# Minibinder mutants against a DUF2089 domain-containing protein

The target is a DUF2089 domain-containing protein from Lactobacillaceae.

Target sequence: MDNWYQEIPEEDMNFIKKFILASGSLKQVAKDYSVSYPTVRLRLDEVIKKIGLIEKKYEDPFIVNVMRMVTSEEITYAAAKQIISLYEKEKNNE

Starting binder sequence: SPAARFNALMPLLLRNLSEFARARYLGEGAEEEVDEDQDGEEGFSPRARAAVARARETFALLNQ

All structures and effects described here are computed predictions about the interface, not measurements.

## Contacts along the helices and loop

The first mutant carries V52M, in the binder's second helix, where valine rests against target S23. The predicted effect is positive, and this becomes the best design so far. Methionine has the same partner, so the contacts do not explain the gain, though a longer, more flexible side chain may fit this surface more closely.

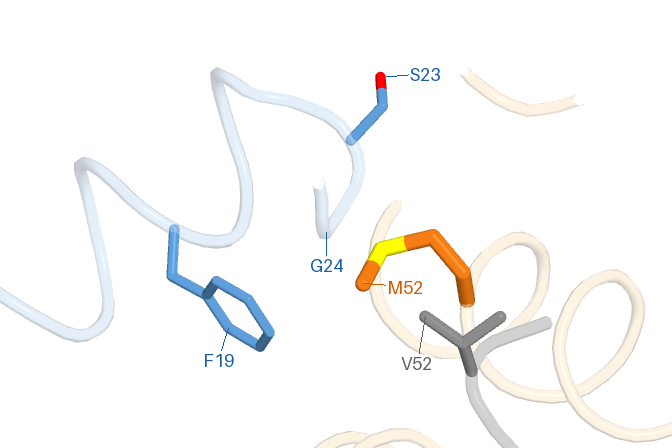
V52M beside target F19, S23 and G24, with the old side chain in gray, the new one in orange and target residues in blue. Here and below, any dashes link polar atoms that lie close in one sampled model; the text follows the consensus of the predictions, so the two can differ.

F6R replaces a first-helix phenylalanine lying against target Y5, while E42A removes a loop glutamate that has no lasting target contact. Together they have a neutral predicted effect, and the mutant is set aside. Arginine still meets target Y5 but brings its positive charge near target K17, and binder L14 adds contacts with target Y5 and M13. Position 6 does not appear to need an aromatic ring.

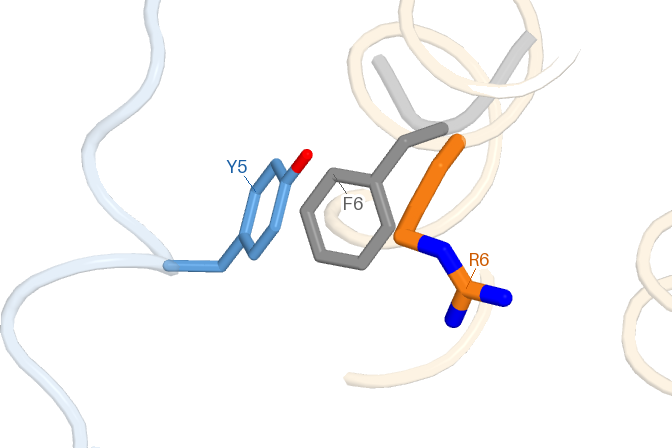
F6R next to target Y5.

F20S changes a first-helix ring that covers target F19 and G24, and E36A shortens a loop glutamate that touches target K27. The predicted effect is strongly negative. The binder cannot be placed reliably on the target, so its new contacts are unknown. Loss of the nonpolar ring is a plausible cause, but removing an acid near the lysine may also matter.

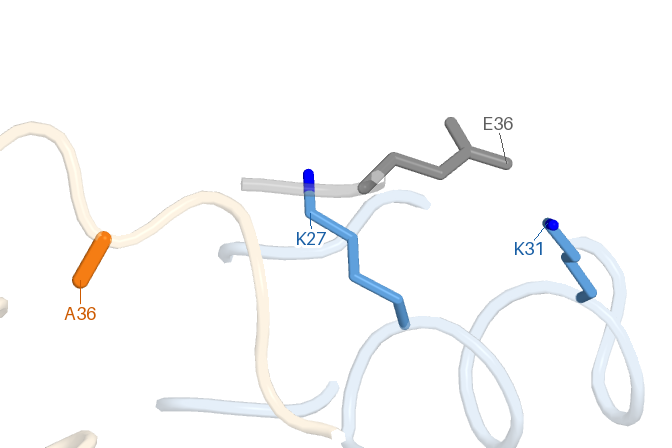
E36A near target K27 and K31, with the mutant laid onto the earlier design's pose.

F6R returns alongside A21Y. The old phenylalanine touches target Y5, and the alanine, further along the first helix, faces target L44 and I48. This pair has a positive predicted effect, and both mutations are carried forward. Binder R6 stays against target Y5, while Y21 keeps the alanine's partners and also reaches target D45, forming a hydrogen bond. Binder L17 gains target I48 and binder M52 gains target F19, although binder Y25 loses target F19 and its hydrogen bonds to the backbone of target G24 and L26. Since the earlier F6R pair was neutral, tyrosine is the likelier contributor, with a ring suited to the nonpolar patch and a hydroxyl suited to the acid beside it.

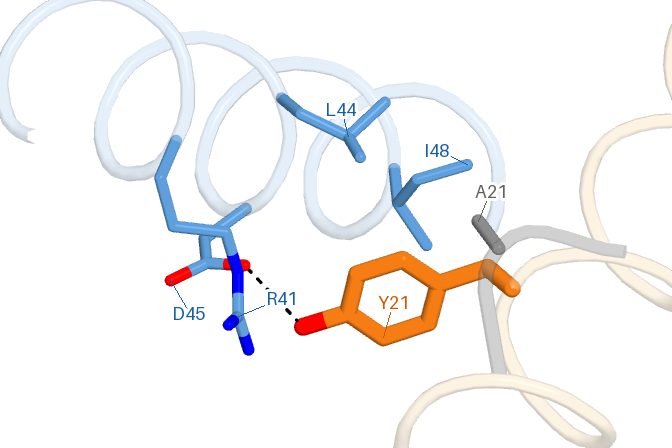
A21Y among target R41, L44, D45 and I48.

R15N removes a salt bridge to target E55, and F20L replaces the ring over target F19 and G24. Relative to the best design so far, the predicted effect is negative. Asparagine only grazes E55, and leucine retains F19 alone. The binder shifts, gaining a hydrogen bond from its S18 to target E55 but losing contacts from its L13 and L14 to target I20, W4 and I16. Either the missing charge pair or the smaller side chain could unsettle the helix.

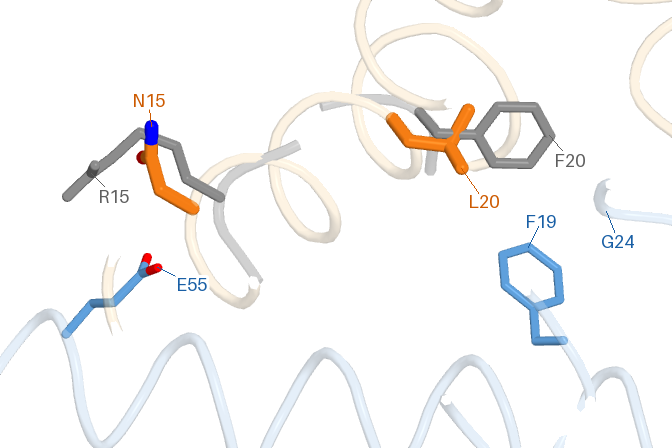
F20L and R15N with target F19, G24 and E55.

Y21L exchanges the tyrosine that engages target L44, D45 and I48, while M52K replaces the methionine against target F19 and S23. Here the predicted effect is large and negative, and no dependable bound arrangement emerges. Leucine cannot hydrogen bond to D45, and lysine would bring a charge close to the nonpolar F19 ring, so both may contribute.

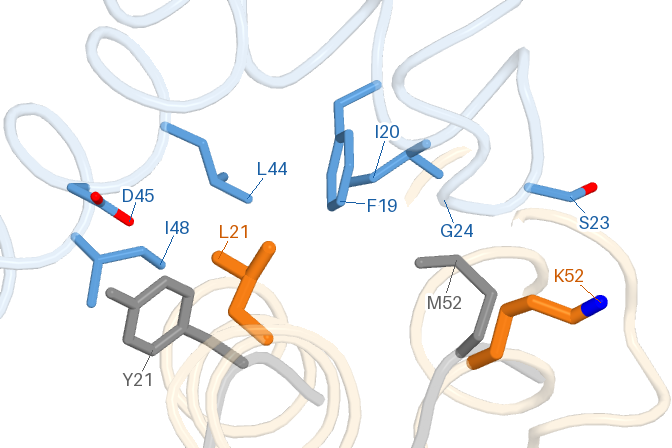
Y21L and M52K laid onto the earlier design's pose, near target F19, S23, L44, D45 and I48.

L14I alters a first-helix leucine seated among target W4, I16 and I51. Its predicted effect is negative. Isoleucine keeps I51 and touches target I8, but leaves W4 and I16. The two side chains are equal in size, which suggests that shape matters here: isoleucine branches nearer the backbone and may fit the recess less well.

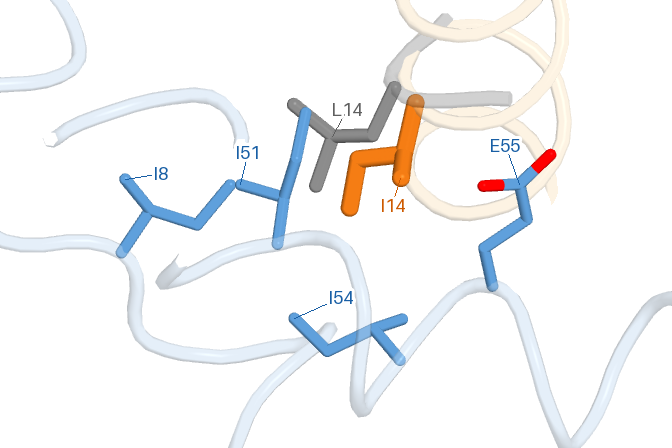
L14I near target I8, I51, I54 and E55, with the old binder laid onto the new pose.

## The loop and the helix positions on either side

E36D and F44E both lie in the binder's loop, where the glutamate touches target Y37 and the phenylalanine lies over target G24. The combination has a negative predicted effect. Aspartate keeps Y37 and forms a salt bridge with target R41, but binder E44 finds no stable partner. The binder also moves, and its N7 and M10 lose interactions with target Y5. Glycine leaves backbone exposed for a flat ring to cover, and losing that cover may outweigh the new charge pair.

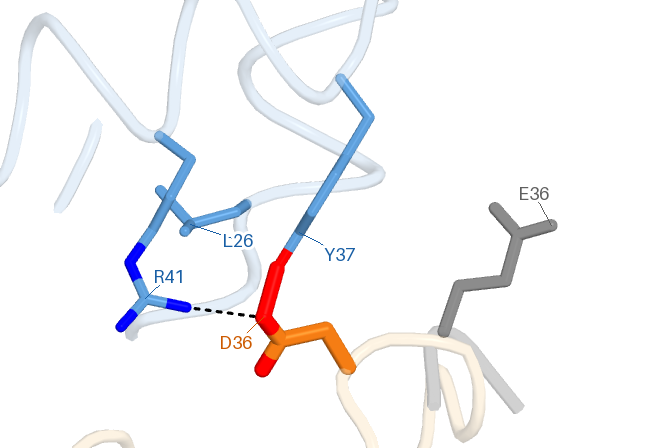
E36D beside target L26, Y37 and R41, with the old binder laid onto the new pose.

R6L replaces the arginine against target Y5, and Y25F takes the hydroxyl off a tyrosine resting on target R41 and L44. The predicted effect comes out negative. Leucine makes no lasting contact, whereas phenylalanine keeps both partners. The lost Y5 contact or the missing hydroxyl could be responsible, but that hydroxyl has no hydrogen bond to the target in the best design so far, and the cause remains unclear.

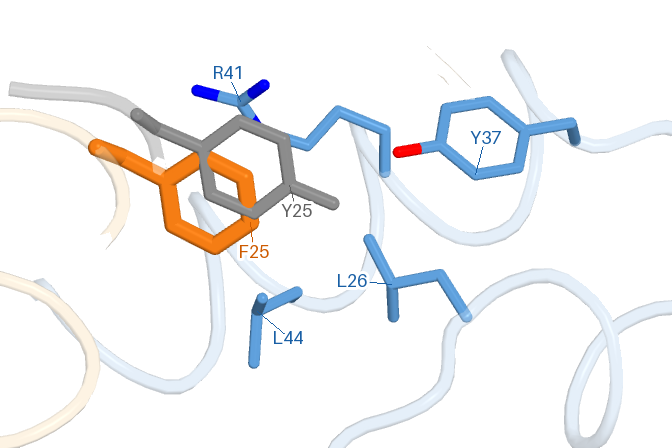
Y25F with target L26, Y37, R41 and L44.

S18F enlarges a first-helix serine that just brushes target I48 and I51, and D37Q neutralizes a loop aspartate at the edge of target K27. For this mutant the predicted effect is negative. Phenylalanine settles against I48, glutamine loses touch with the target, and binder L14 parts from target I16. The ring may be too bulky for this spot, or the loop may miss its attraction to the lysine.

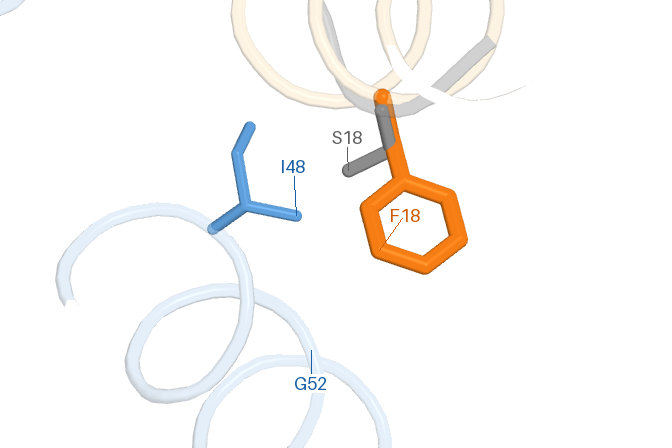
S18F near target I48 and G52, with the old binder laid onto the new pose.

S18T changes the same serine near target I48 and I51, this time with F59L, at a second-helix ring lying against target K17, I20 and L21. The predicted effect is positive, and both mutations join the best design so far. Threonine remains in light contact, and leucine keeps all the ring's partners. In the binder's loop, E36 gains target K27, and D39 gains contact with target L26 and a hydrogen bond to target S25. Binder L14 and F20 lose target I16 and G24, respectively. The binder may sit better overall, but neither mutation can be credited alone.

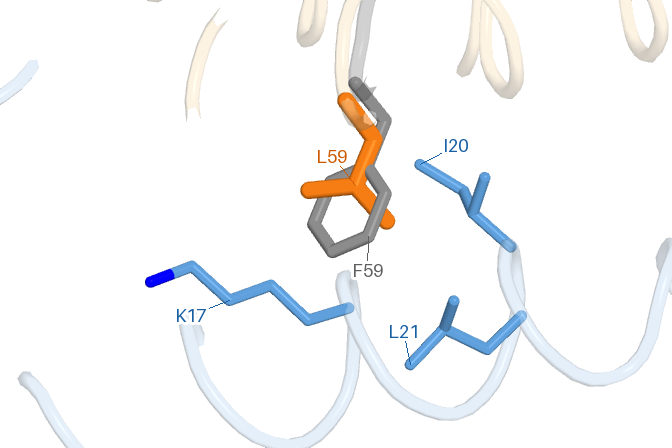
F59L against target K17, I20 and L21.

## The target's N-terminal region and the surrounding contacts

N7R replaces an asparagine that touches target D2 and N3 and hydrogen bonds to target Y5. Its partner, L17D, replaces a leucine nestled among target I16, F19 and I48. A strongly negative predicted effect follows, with no trustworthy placement of the binder. Burying a carboxylate among nonpolar side chains is usually costly, making L17D a natural suspect, although N7R is not tested separately.

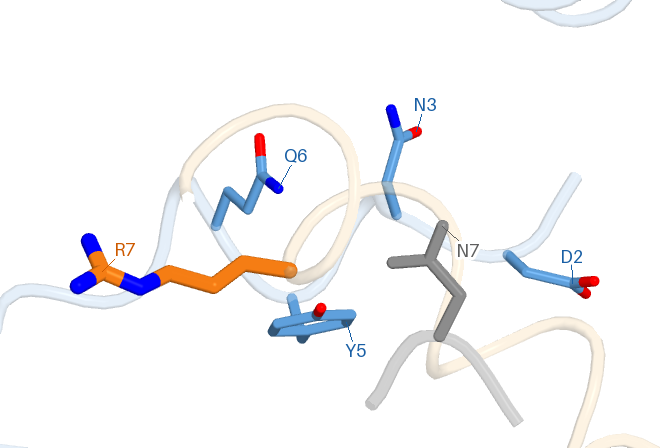
N7R near target D2, N3, Y5 and Q6, with the mutant laid onto the earlier design's pose.

M10F changes a methionine against target Y5 and M13, and L59G removes the side chain that meets target K17, I20 and L21. The predicted effect is negative by a wide margin. Phenylalanine keeps the methionine's partners and adds target W4 and I8, but glycine has no lasting contact, and binder N7 loses its hydrogen bond to target Y5. Glycine probably leaves a nonpolar patch uncovered and may loosen the second helix, though crowding by the new ring cannot be excluded.

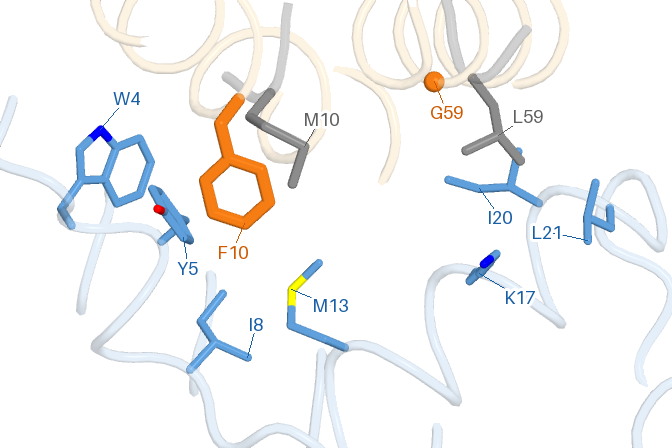
M10F and L59G with target W4, Y5, I8, M13, K17, I20 and L21.

N7S shortens the asparagine that meets target D2 and N3 and hydrogen bonds to target Y5. The predicted effect is neutral, so asparagine stays. Serine bonds to N3 instead, and binder F44 slips off target G24. One polar contact seems able to stand in for another here.

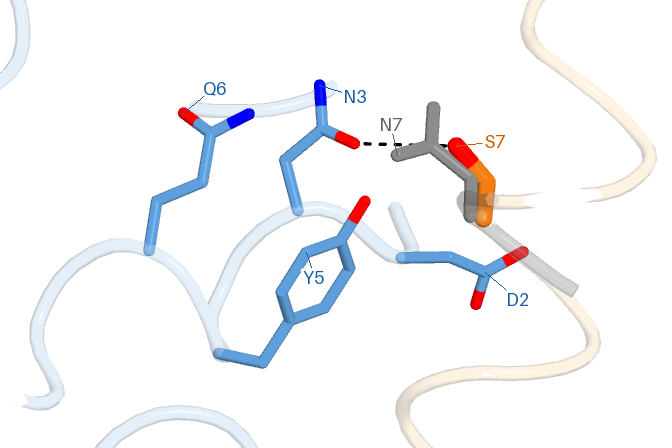
N7S beside target D2, N3, Y5 and Q6.

N7T puts threonine in place of the same asparagine, next to target D2, N3 and Y5. With a negligible predicted effect, it is not kept. Threonine only skims those residues, while binder E41 gains a hydrogen bond to target S23. The bond from position 7 to target Y5 therefore looks dispensable.

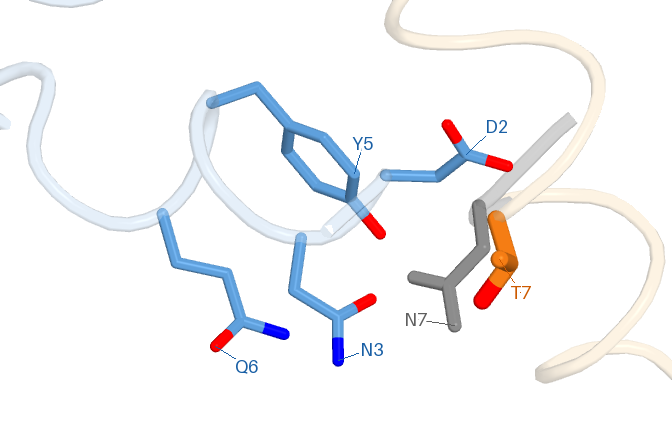
N7T beside target D2, N3, Y5 and Q6.

## The middle of the first helix and the loop

R15P replaces the arginine paired with target E55, and F44Y adds a hydroxyl to the loop ring over target G24. Their predicted effect is strongly negative. Proline touches E55 without a salt bridge, and tyrosine hydrogen bonds to the backbone of target S23 and G24. Contacts along the first helix rearrange, with binder P11 leaving target Y5 and binder L17 leaving target I48. Proline may distort the helix as well as removing the charge, but its share cannot be separated from the tyrosine's.

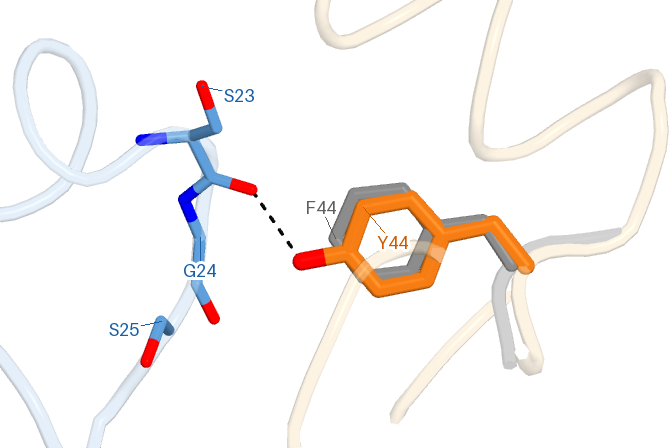
F44Y near target S23, G24 and S25, with the old binder laid onto the new pose.

R6I replaces an arginine now only lightly touching target Y5, and E36D shortens the glutamate against target K27 and Y37. The predicted effect is neutral, leaving the best design so far unchanged. Isoleucine rests on Y5, while aspartate gives up K27 and hydrogen bonds to Y37. Either acid seems acceptable at position 36, which points to F44E as the likelier problem in the earlier E36D mutant.

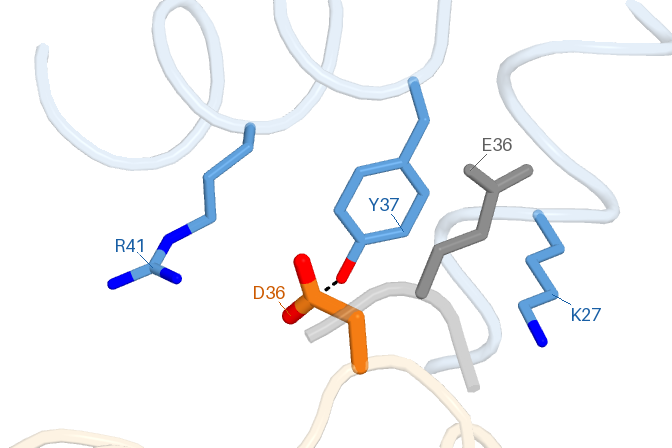
E36D with target K27, Y37 and R41.

N7S is paired with L14W. The asparagine contacts target D2, N3 and Y5, and the leucine now sits among target W4, Y5, I8 and I51. This mutant's predicted effect is negative. Serine grazes target Q6 and T71, while tryptophan leaves W4 and Y5 and spreads across target I8, M13, I16, I51 and E55. Binder M10 loses target Y5, and binder E36 and D39 no longer lie against target K27. Because N7S alone is neutral, tryptophan is the probable cause, its bulk perhaps disturbing the fit elsewhere.

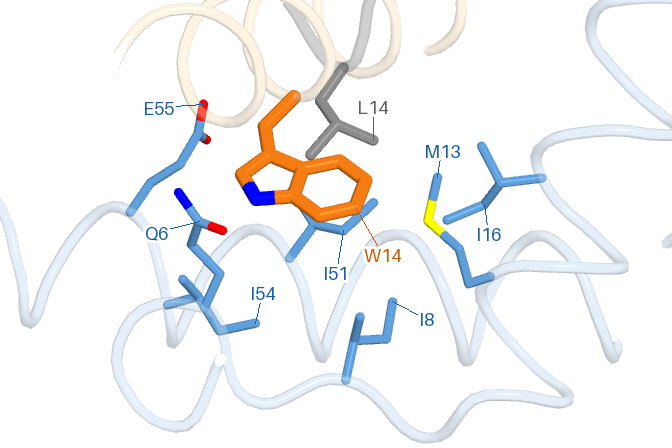
L14W among target I8, M13, I16, I51 and E55.

## The whole interface

The best design overall carries V52M, F6R, A21Y, S18T and F59L. Their combined predicted effect relative to the start is strongly positive, and the interface is modelled with confidence.

Final binder sequence: SPAARRNALMPLLLRNLTEFYRARYLGEGAEEEVDEDQDGEEGFSPRARAAMARARETLALLNQ

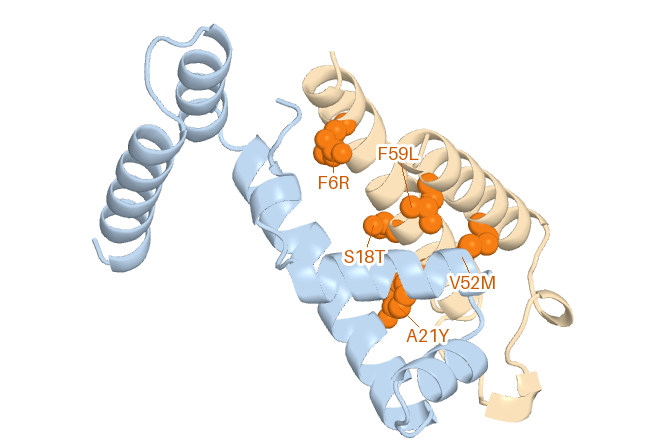
The final complex, with the target in pale blue, the binder in pale orange and side chains that differ from the start as orange spheres.

The predictions favor a first helix with a well-fitted nonpolar face. Binder M10, L13, L14, L17 and F20 cover a target surface that includes Y5, M13, I16, F19, I20, I48 and I51, and leucine suits position 14 better than isoleucine or tryptophan. At the edges, the favored design places tyrosine at 21 to span target L44, D45 and I48, tyrosine at 25 against target R41 and L44, and arginine at 15 opposite target E55. Position 18 stays small, while positions 6 and 7 accept several side chains.

On the second helix, the predictions favor methionine at 52 and leucine at 59, along the target stretch from K17 to S23, where binder R56 adds hydrogen bonds. The favored loop keeps an acid at 36 near target K27 and Y37, D39 bonded to target S25 and the neighboring backbone, and phenylalanine at 44 over target G24. The roles of binder L13, D39 and R56 rest on modelled contacts alone.

The predictions argue against charges at binder positions 17, 44 and 52, bulky rings at 14 and 18, shrinking the rings at 20 and 21, proline at 15 and glycine at 59. Most of these warnings come from paired mutations, so the blame on any one residue is an inference.